Scientist: The target is a KilA-N domain-containing protein from Vibrio.

Target sequence: MNSNNNSKQTLTLNGVTINSVPETNGLFDLTDFWKVHTGKDKKKKPSQWRTKVAKRYIEMQKLQLKAYQGQGKNQTLGTQEVVIAYAMWLDLDFYSAVVSAFSTIISDESLKEKVVTALVKDNKPTEARIIACSESFKTDRQEAFDTLKNLRKARYEHNLLIK

Starting minibinder: SSILLEILLEAAIVLAIIFLKIKKYKKKSPKAANEMKRIYKEANKEVVEILKKDPGEEDKEKAEEILKNAMEKVDKIVEEEKKKQQ

The two are predicted to dock like this:
């Protein structure tokens, strides 16, 4: 019986720990993460994250923009999955490390098959693209080209370090 | 739906964080980096074994404990290295 009714969830990424926003069903404030992680770098504000991935999360209601009249500024809320995707957008080294670790875990051929089957069953094509390392950037070809080059280099360096 | 995918994502994130710390300390303290690398490999191996056995809800808690312990060990090493550099 650990139904302590813990309405608080925590998430730690790159040495930054944030708590879920009270009275939200496990949503985190991306602005809090932005302030601590980037030192308020305006180019990296959550409002600047307008990739197709971010737009898709808005459509899925996993990323929510809240506007408050006469109070503070707008609030950007996201699930844990969304905060991770935002962190990957902010930090290419983190993105490369996540993709490389994912690839390392599923390097076992039988596990890779199970993962692909689960992704298809759960209709999660974005995660399936991460496994393939090629399809997640189709629609942003020029940005994807530079990113794919950097990902191949990072994956090579990762494999050398972990050997 | 897919406990396997939840474990996999959390494992990938935790191992990514550990990897970045290994990379940061590779030149500064090769011994610390090597110890973190052993922690990485052990955690990876344990999680892969869980994932290969069609994990259920109880296995999610086991995987989270493995990853938590790995992170705590790495954080302790990093903390000790920071004290040496002060």
């Amino acid at each position: 019986m650990n139904s302590n009714n813990n309405s608080k969830q925590t998430l730690t990424l790159n040495g930054v720990t944030i708590n879920s926003v009270p009275e939200t069903n496990g949503l985190f404030d991306l602005t809090d993460f932005w302030k601590v992680h980037t030192g308020k770098d305006k180019k990296k504000k959550p409002s600047q994250w307008r990739t197709k991935v971010a737009k898709r999360y808005i459509e899925m209601q996993k990323l929510q923009l809240k506007a408050y009249q006469g109070q503070g500024k707008n609030q950007t809320l996201g699930t844990q999955e969304v905060v991770i995707a935002y962190a990957m957008w902010l930090d290419l080294d983190f993105y490369s490390a996540v993709v490389s670790a994912f690839s390392t875990i599923i390097s076992d051929e039988s596990l890779k098959e199970k993962v692909v089957t689960a992704l298809v069953k759960d209709n999660k094509p974005t995660e399936a693209r991460i496994i393939a390392c090629s399809e997640s950037f189709k629609t942003d070809r020029q940005e994807a080209f530079d990113t794919l080059k950097n990902l191949r280099k990072a994956r090579y360096e990762h494999n050398l370090l972990i050997k | 739906s897919s406990i396997l995918l939840e474990i996999l994502l959390e494992a990938a994130i935790v191992l990514a964080i550990i990897f970045l710390k290994i990379k940061k300390y590779k030149k500064k303290s090769p011994k610390a980096a090597n110890e973190m690398k052993r922690i990485y490999k052990e955690a990876n191996k344990e999680v892969v074994e869980i994932l290969k056995k069609d994990p259920g809800e109880e296995d999610k808690e086991k995987a989270e404990e493995i990853l938590k312990n790995a992170m705590e060990k790495v954080d302790k090493i990093v903390e000790e290295e920071k004290k040496k550099q002060q």

Colleague: All structures and outcomes here come from comparing computed models, and none is measured.

Scientist: What does S1→L/L20→I do to the binder?

Colleague: S1 hydrogen-bonds to target D122, and L20, in the first helix, rests against target D93, F94 and A97. The variant comes out behind in the prediction. L1 only grazes D122, though the binder's S2 backbone now bonds to it, and I20 loses D93. Either the missing hydroxyl or isoleucine's different branching could be responsible.

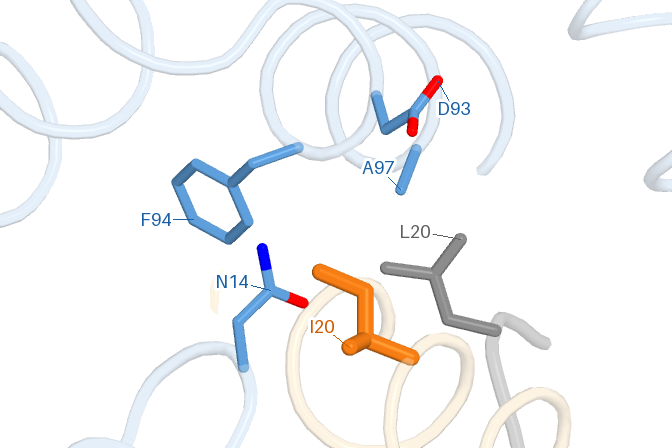
L20→I near target D93, F94 and A97, with the old side chain gray, the new one orange and target residues blue. Throughout, dashed lines are the polar contacts of just the one model drawn; the text follows the consensus of the predictions, so the two can differ.

Scientist: And L5→M/N44→F?

Colleague: L5 touches target A118 and L119, while N44, in the second helix, brushes target T104 and I105. The prediction is about level, so the starting design stays. M5 meets target V115 and A118, and F44 lies against T104, I105 and I162. Binder L15 and V48 lose their packing, however, so gains and losses may cancel.

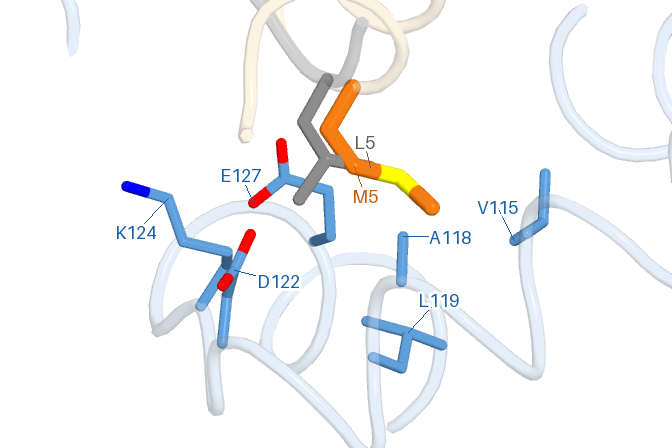
L5→M beside target V115, A118 and L119.

Scientist: How about S2→I/A12→L/K23→Y?

Colleague: A12 sits against target F102, whereas S2 and K23 only skim target A118 and L161, respectively. This is expected to be a much weaker binder, with no reliable placement on the target. Leucine may be too large for position 12, but the other changes could contribute.

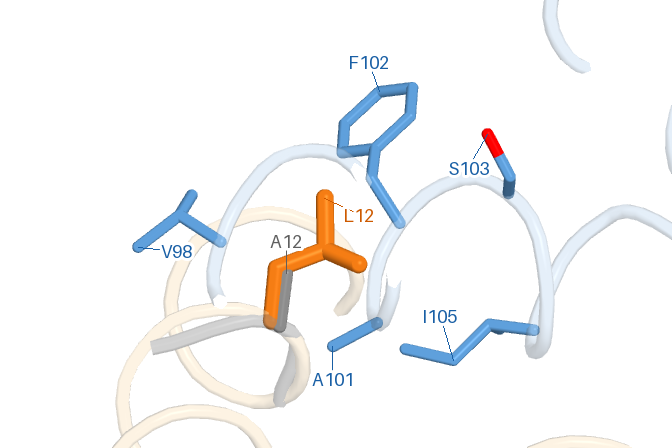
A12→L overlaid near target V98, A101 and F102.

Scientist: What happens with I13→M/L51→N/K52→N?

Colleague: I13 contacts target I84. On the second helix, L51 meets target L111 and K52 forms a salt bridge with target D108. The variant falls far behind in the prediction, and its position is uncertain. The asparagines remove both a hydrophobic side chain and a positive charge, which plausibly loosens that end of the helix.

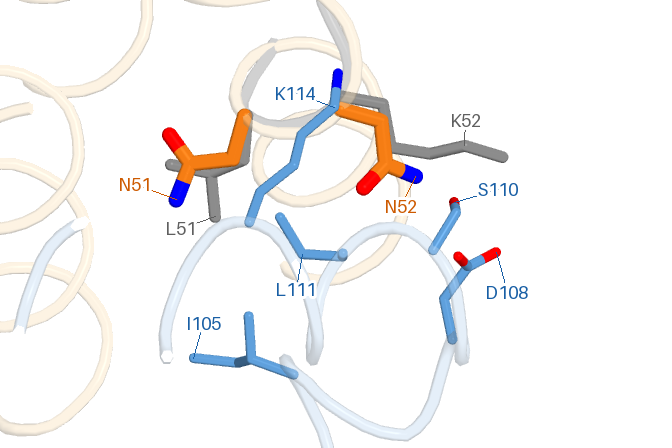
L51→N and K52→N overlaid near target D108, L111 and K114.

Scientist: What about S1→N/L8→I/K53→A?

Colleague: S1 bonds to target D122, L8 nestles among target F102, I105, I106 and V115, and K53 has no lasting partner. Predicted binding is essentially unchanged, and the changes are not kept. N1 loses the hydrogen bond and A53 grazes target K114. I8 retains F102 and I105, suggesting that a similar-sized hydrophobic residue can do most of leucine's job.

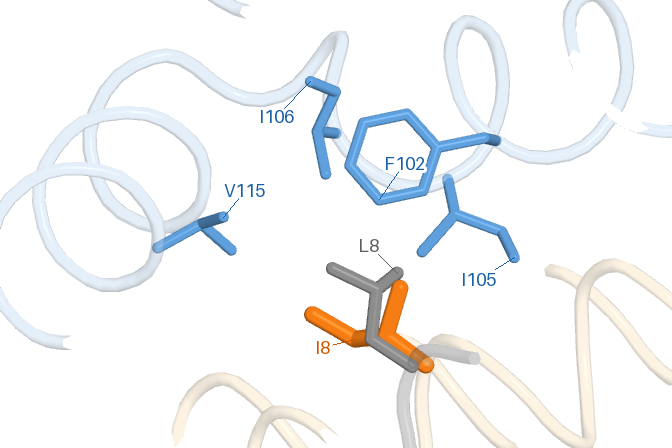
L8→I among target F102, I105, I106 and V115.

Scientist: How does A16→W/K41→V/N44→W fare?

Colleague: A16 lies against target A97 and V98, K41 touches target I162 and bonds to its backbone, and N44 lightly meets target T104 and I105. The prediction puts this far behind, without a convincing bound arrangement. Alanine lets helices approach closely, so tryptophan at 16 may force them apart, though its effect isn't isolated.

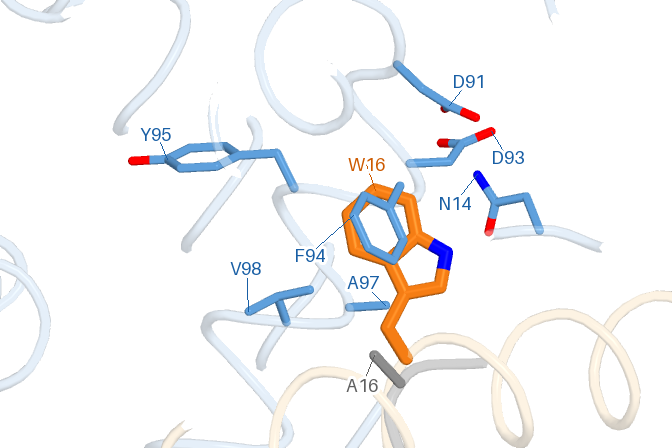
A16→W overlaid near target F94, A97 and V98.

Scientist: And L8→W/K37→I/Y40→V?

Colleague: L8 occupies the patch around target F102. On the second helix, K37 bonds to the backbone of target L161 and K163, Y40 bonds to target H158, and both touch I162. A weaker binder is expected. The binder shifts, with W8 reaching target V99 and I131 while keeping F102 and V115. I37 and V40 make no stable contact, and binder A16 loses its packing. Added bulk and lost hydrogen bonds may both matter.

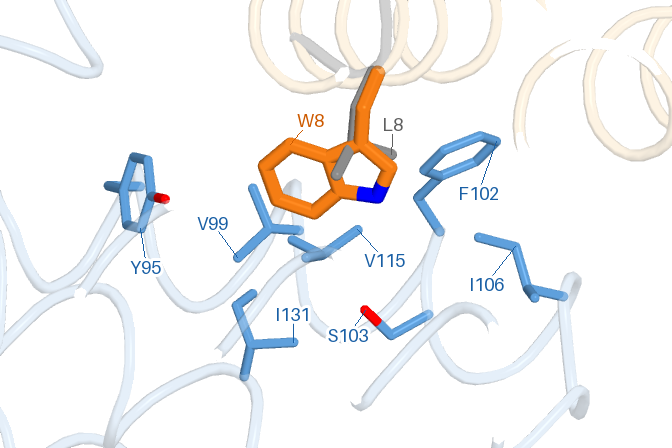
L8→W near target V99, F102, V115 and I131, with the old binder superimposed.

Scientist: What does A11→P/L15→D give?

Colleague: Both first-helix residues touch target I105, A11 only faintly. The variant is expected to be a far weaker binder, and no dependable complex emerges. Proline can disrupt a helix, and aspartate would put a charge against a hydrophobic surface, so either could explain it.

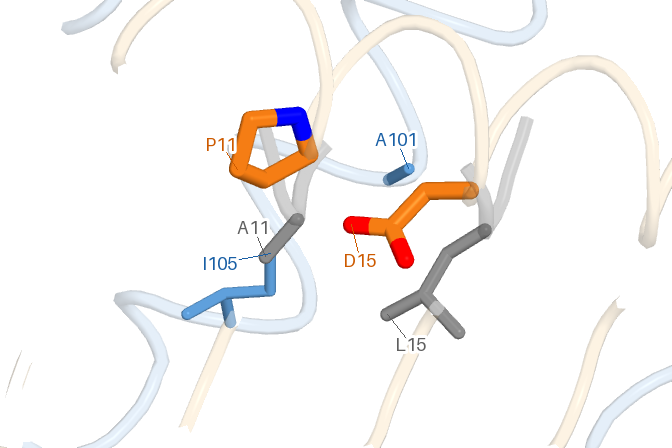
A11→P and L15→D overlaid near target A101 and I105.

Scientist: How about L4→A/I13→Y/L20→I?

Colleague: L4 meets target V115, I13 meets target I84, and L20 covers target D93, F94 and A97. This comes out far behind in the prediction, with its placement unresolved. Alanine may leave a gap and tyrosine may crowd its neighbors. L20→I also appears in an earlier losing variant, but never alone.

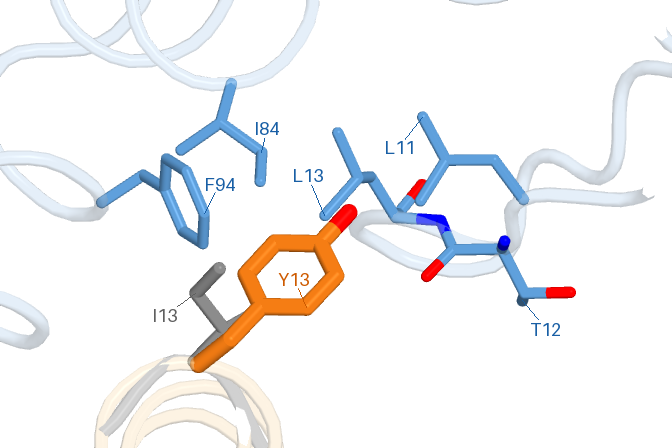
I13→Y overlaid near target L13, I84 and F94.

Scientist: What follows from L5→Q/K52→R?

Colleague: L5 rests on target A118 and L119, and K52 pairs with target D108. A much weaker binder is expected. Yet Q5 hydrogen-bonds to target D122, while R52 keeps the salt bridge and adds a backbone hydrogen bond with target K114. Both positions lose their packing, and the polar bonds probably cannot compensate, since water competes for them.

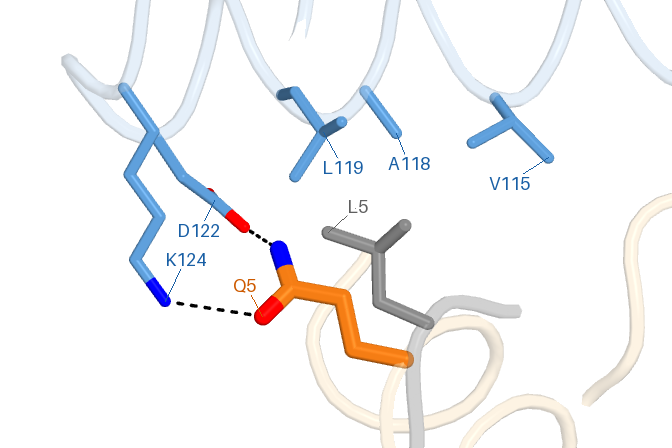
L5→Q beside target A118, L119 and D122.

Scientist: And A12→I/Y40→H/L51→F?

Colleague: A12 touches target F102, Y40 engages target H158 and I162, and L51 contacts target L111. In the prediction it lands far behind, with no trustworthy binding geometry. Crowding at 12 or 51 is possible, as is histidine falling short of tyrosine's hydrogen-bond partner.

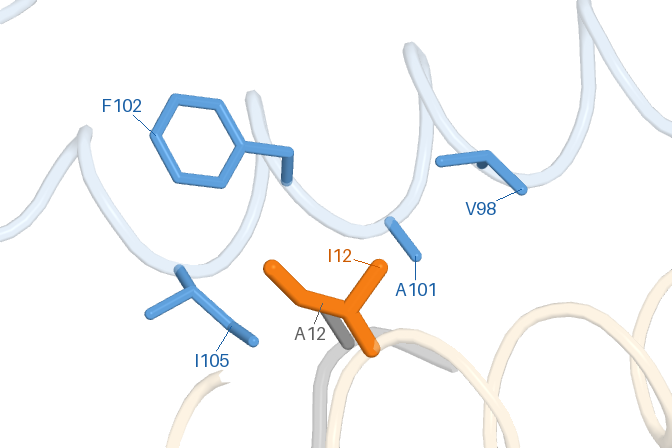
A12→I near target V98, A101 and F102.

Scientist: What about S2→A/K41→R?

Colleague: S2, in the opening loop, grazes target A118, and K41 holds target I162 through packing and a bond to its backbone. The variant is predicted to bind about equally and isn't adopted. Neither new residue keeps a consistent contact, suggesting those interactions are dispensable.

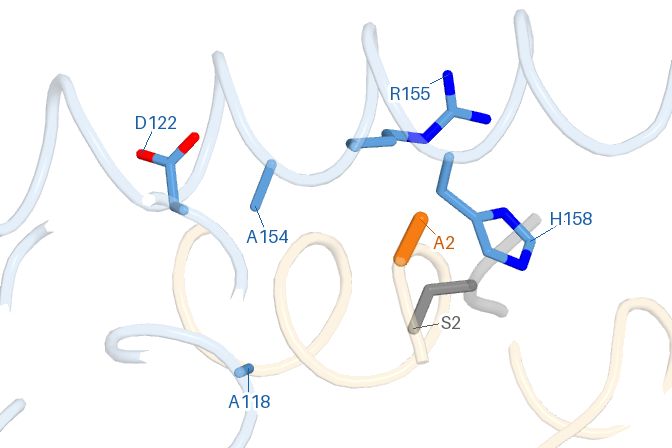
S2→A near target A118 and D122.

Scientist: How does L9→P/A12→T turn out?

Colleague: Both are in the first helix, where L9 has no regular target partner and A12 touches target F102. The variant comes out ahead in the prediction and becomes the best design so far, carrying both changes forward. T12 reaches target V98 and A101 as well as F102, although binder L8 loses target I106. P9 still lacks a partner. Threonine may fill a small space snugly, but the proline's share can't be separated.

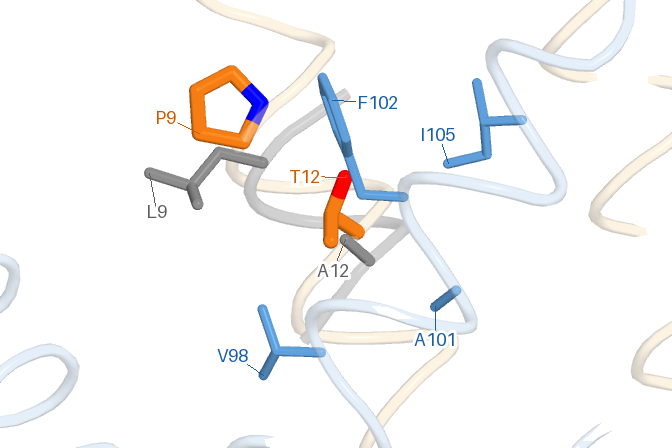
L9→P and A12→T with target V98, A101 and F102.

Scientist: From that design, what does L8→D/A16→I do?

Colleague: L8 now contacts target F102, I105 and V115, and A16 faces target A97 and V98. The result is expected to be a much weaker binder, lacking any clear placement. Burying aspartate among hydrophobic residues is probably costly, and isoleucine may overfill position 16, as suspected for tryptophan.

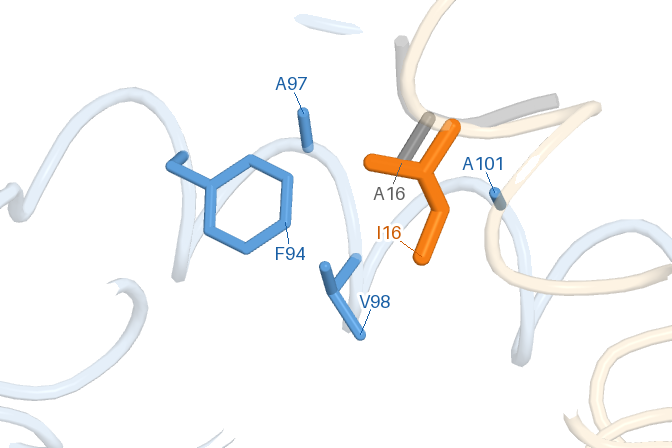
A16→I overlaid near target F94, A97 and V98.

Scientist: And L4→Q/T12→I?

Colleague: L4 lies against target L111, K114 and V115, and T12 against target V98, A101 and F102. The prediction leaves this far behind the best design so far, with no settled arrangement. Glutamine may weaken the hydrophobic contact. Also, every variant with leucine or isoleucine at 12 fares badly, consistent with room for threonine but little more, though each has other changes.

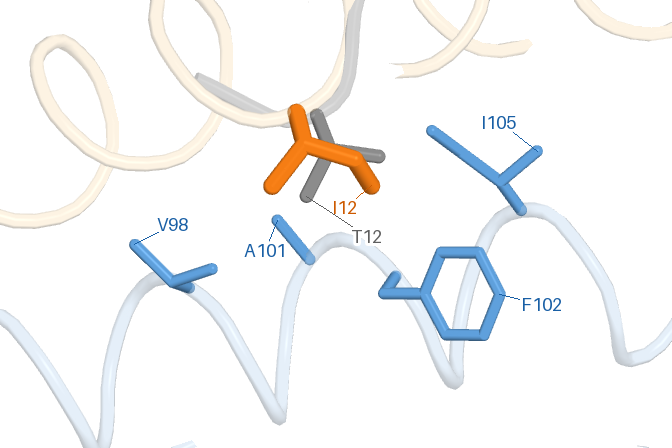
T12→I overlaid near target V98, A101 and F102.

Scientist: What happens with P9→F/I17→Q/K23→R?

Colleague: Along the first helix, P9 has no persistent contact, I17 touches target L13, and K23 just brushes target D93. This is expected to be a stronger binder, and all three changes are kept. F9 settles against target I84, Q17 hydrogen-bonds to the backbone of target N14, and R23 forms a salt bridge with D93. Binder L8 also regains target I106. Replacing proline may steady the helix while the new contacts broaden the interface, but no single change can take the credit.

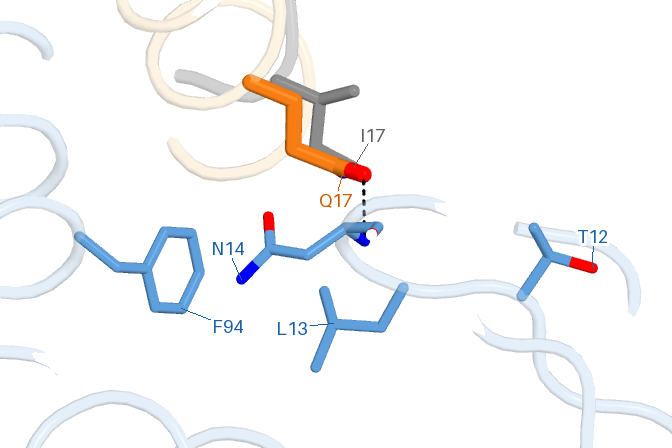
I17→Q beside target T12, L13, N14 and F94.

Scientist: Which design is best overall?

Colleague: That one, which differs from the start by L9→F/A12→T/I17→Q/K23→R and is expected to be a much stronger binder than the starting design.

Its sequence is: SSILLEILFEATIVLAQIFLKIRKYKKKSPKAANEMKRIYKEANKEVVEILKKDPGEEDKEKAEEILKNAMEKVDKIVEEEKKKQQ

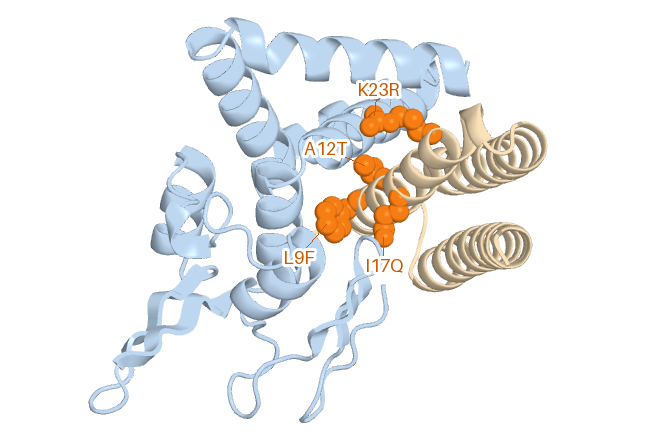
The whole final complex, with the target pale blue, the binder pale orange and side chains that differ from the start as orange spheres.

Scientist: So what does this target want from a binder?

Colleague: The predictions favor a hydrophobic helix face, with binder L4, L5, L8, L15 and L20 following the target surface from F94 to L119, and F9 and I13 covering target I84. Near target A97, V98 and F102, they favor small side chains: threonine at binder position 12 and alanine at 16. Polar partners appear to suit the edge, with Q17 at the backbone of target N14 and R23 at target D93.

On the second helix, the favored design keeps hydrophobic V48 and L51 against target L111, and positive K52 beside target D108. Binder K37 and Y40 supply hydrogen bonds near the target's C-terminus, where binder F19 also packs.

Since the changes come in combinations, the cautions are inferences. The predictions argue against bulk at binder positions 12 and 16, negative charge at 8 and 15, and trading hydrophobic packing at 4, 5 or 51 for polar side chains.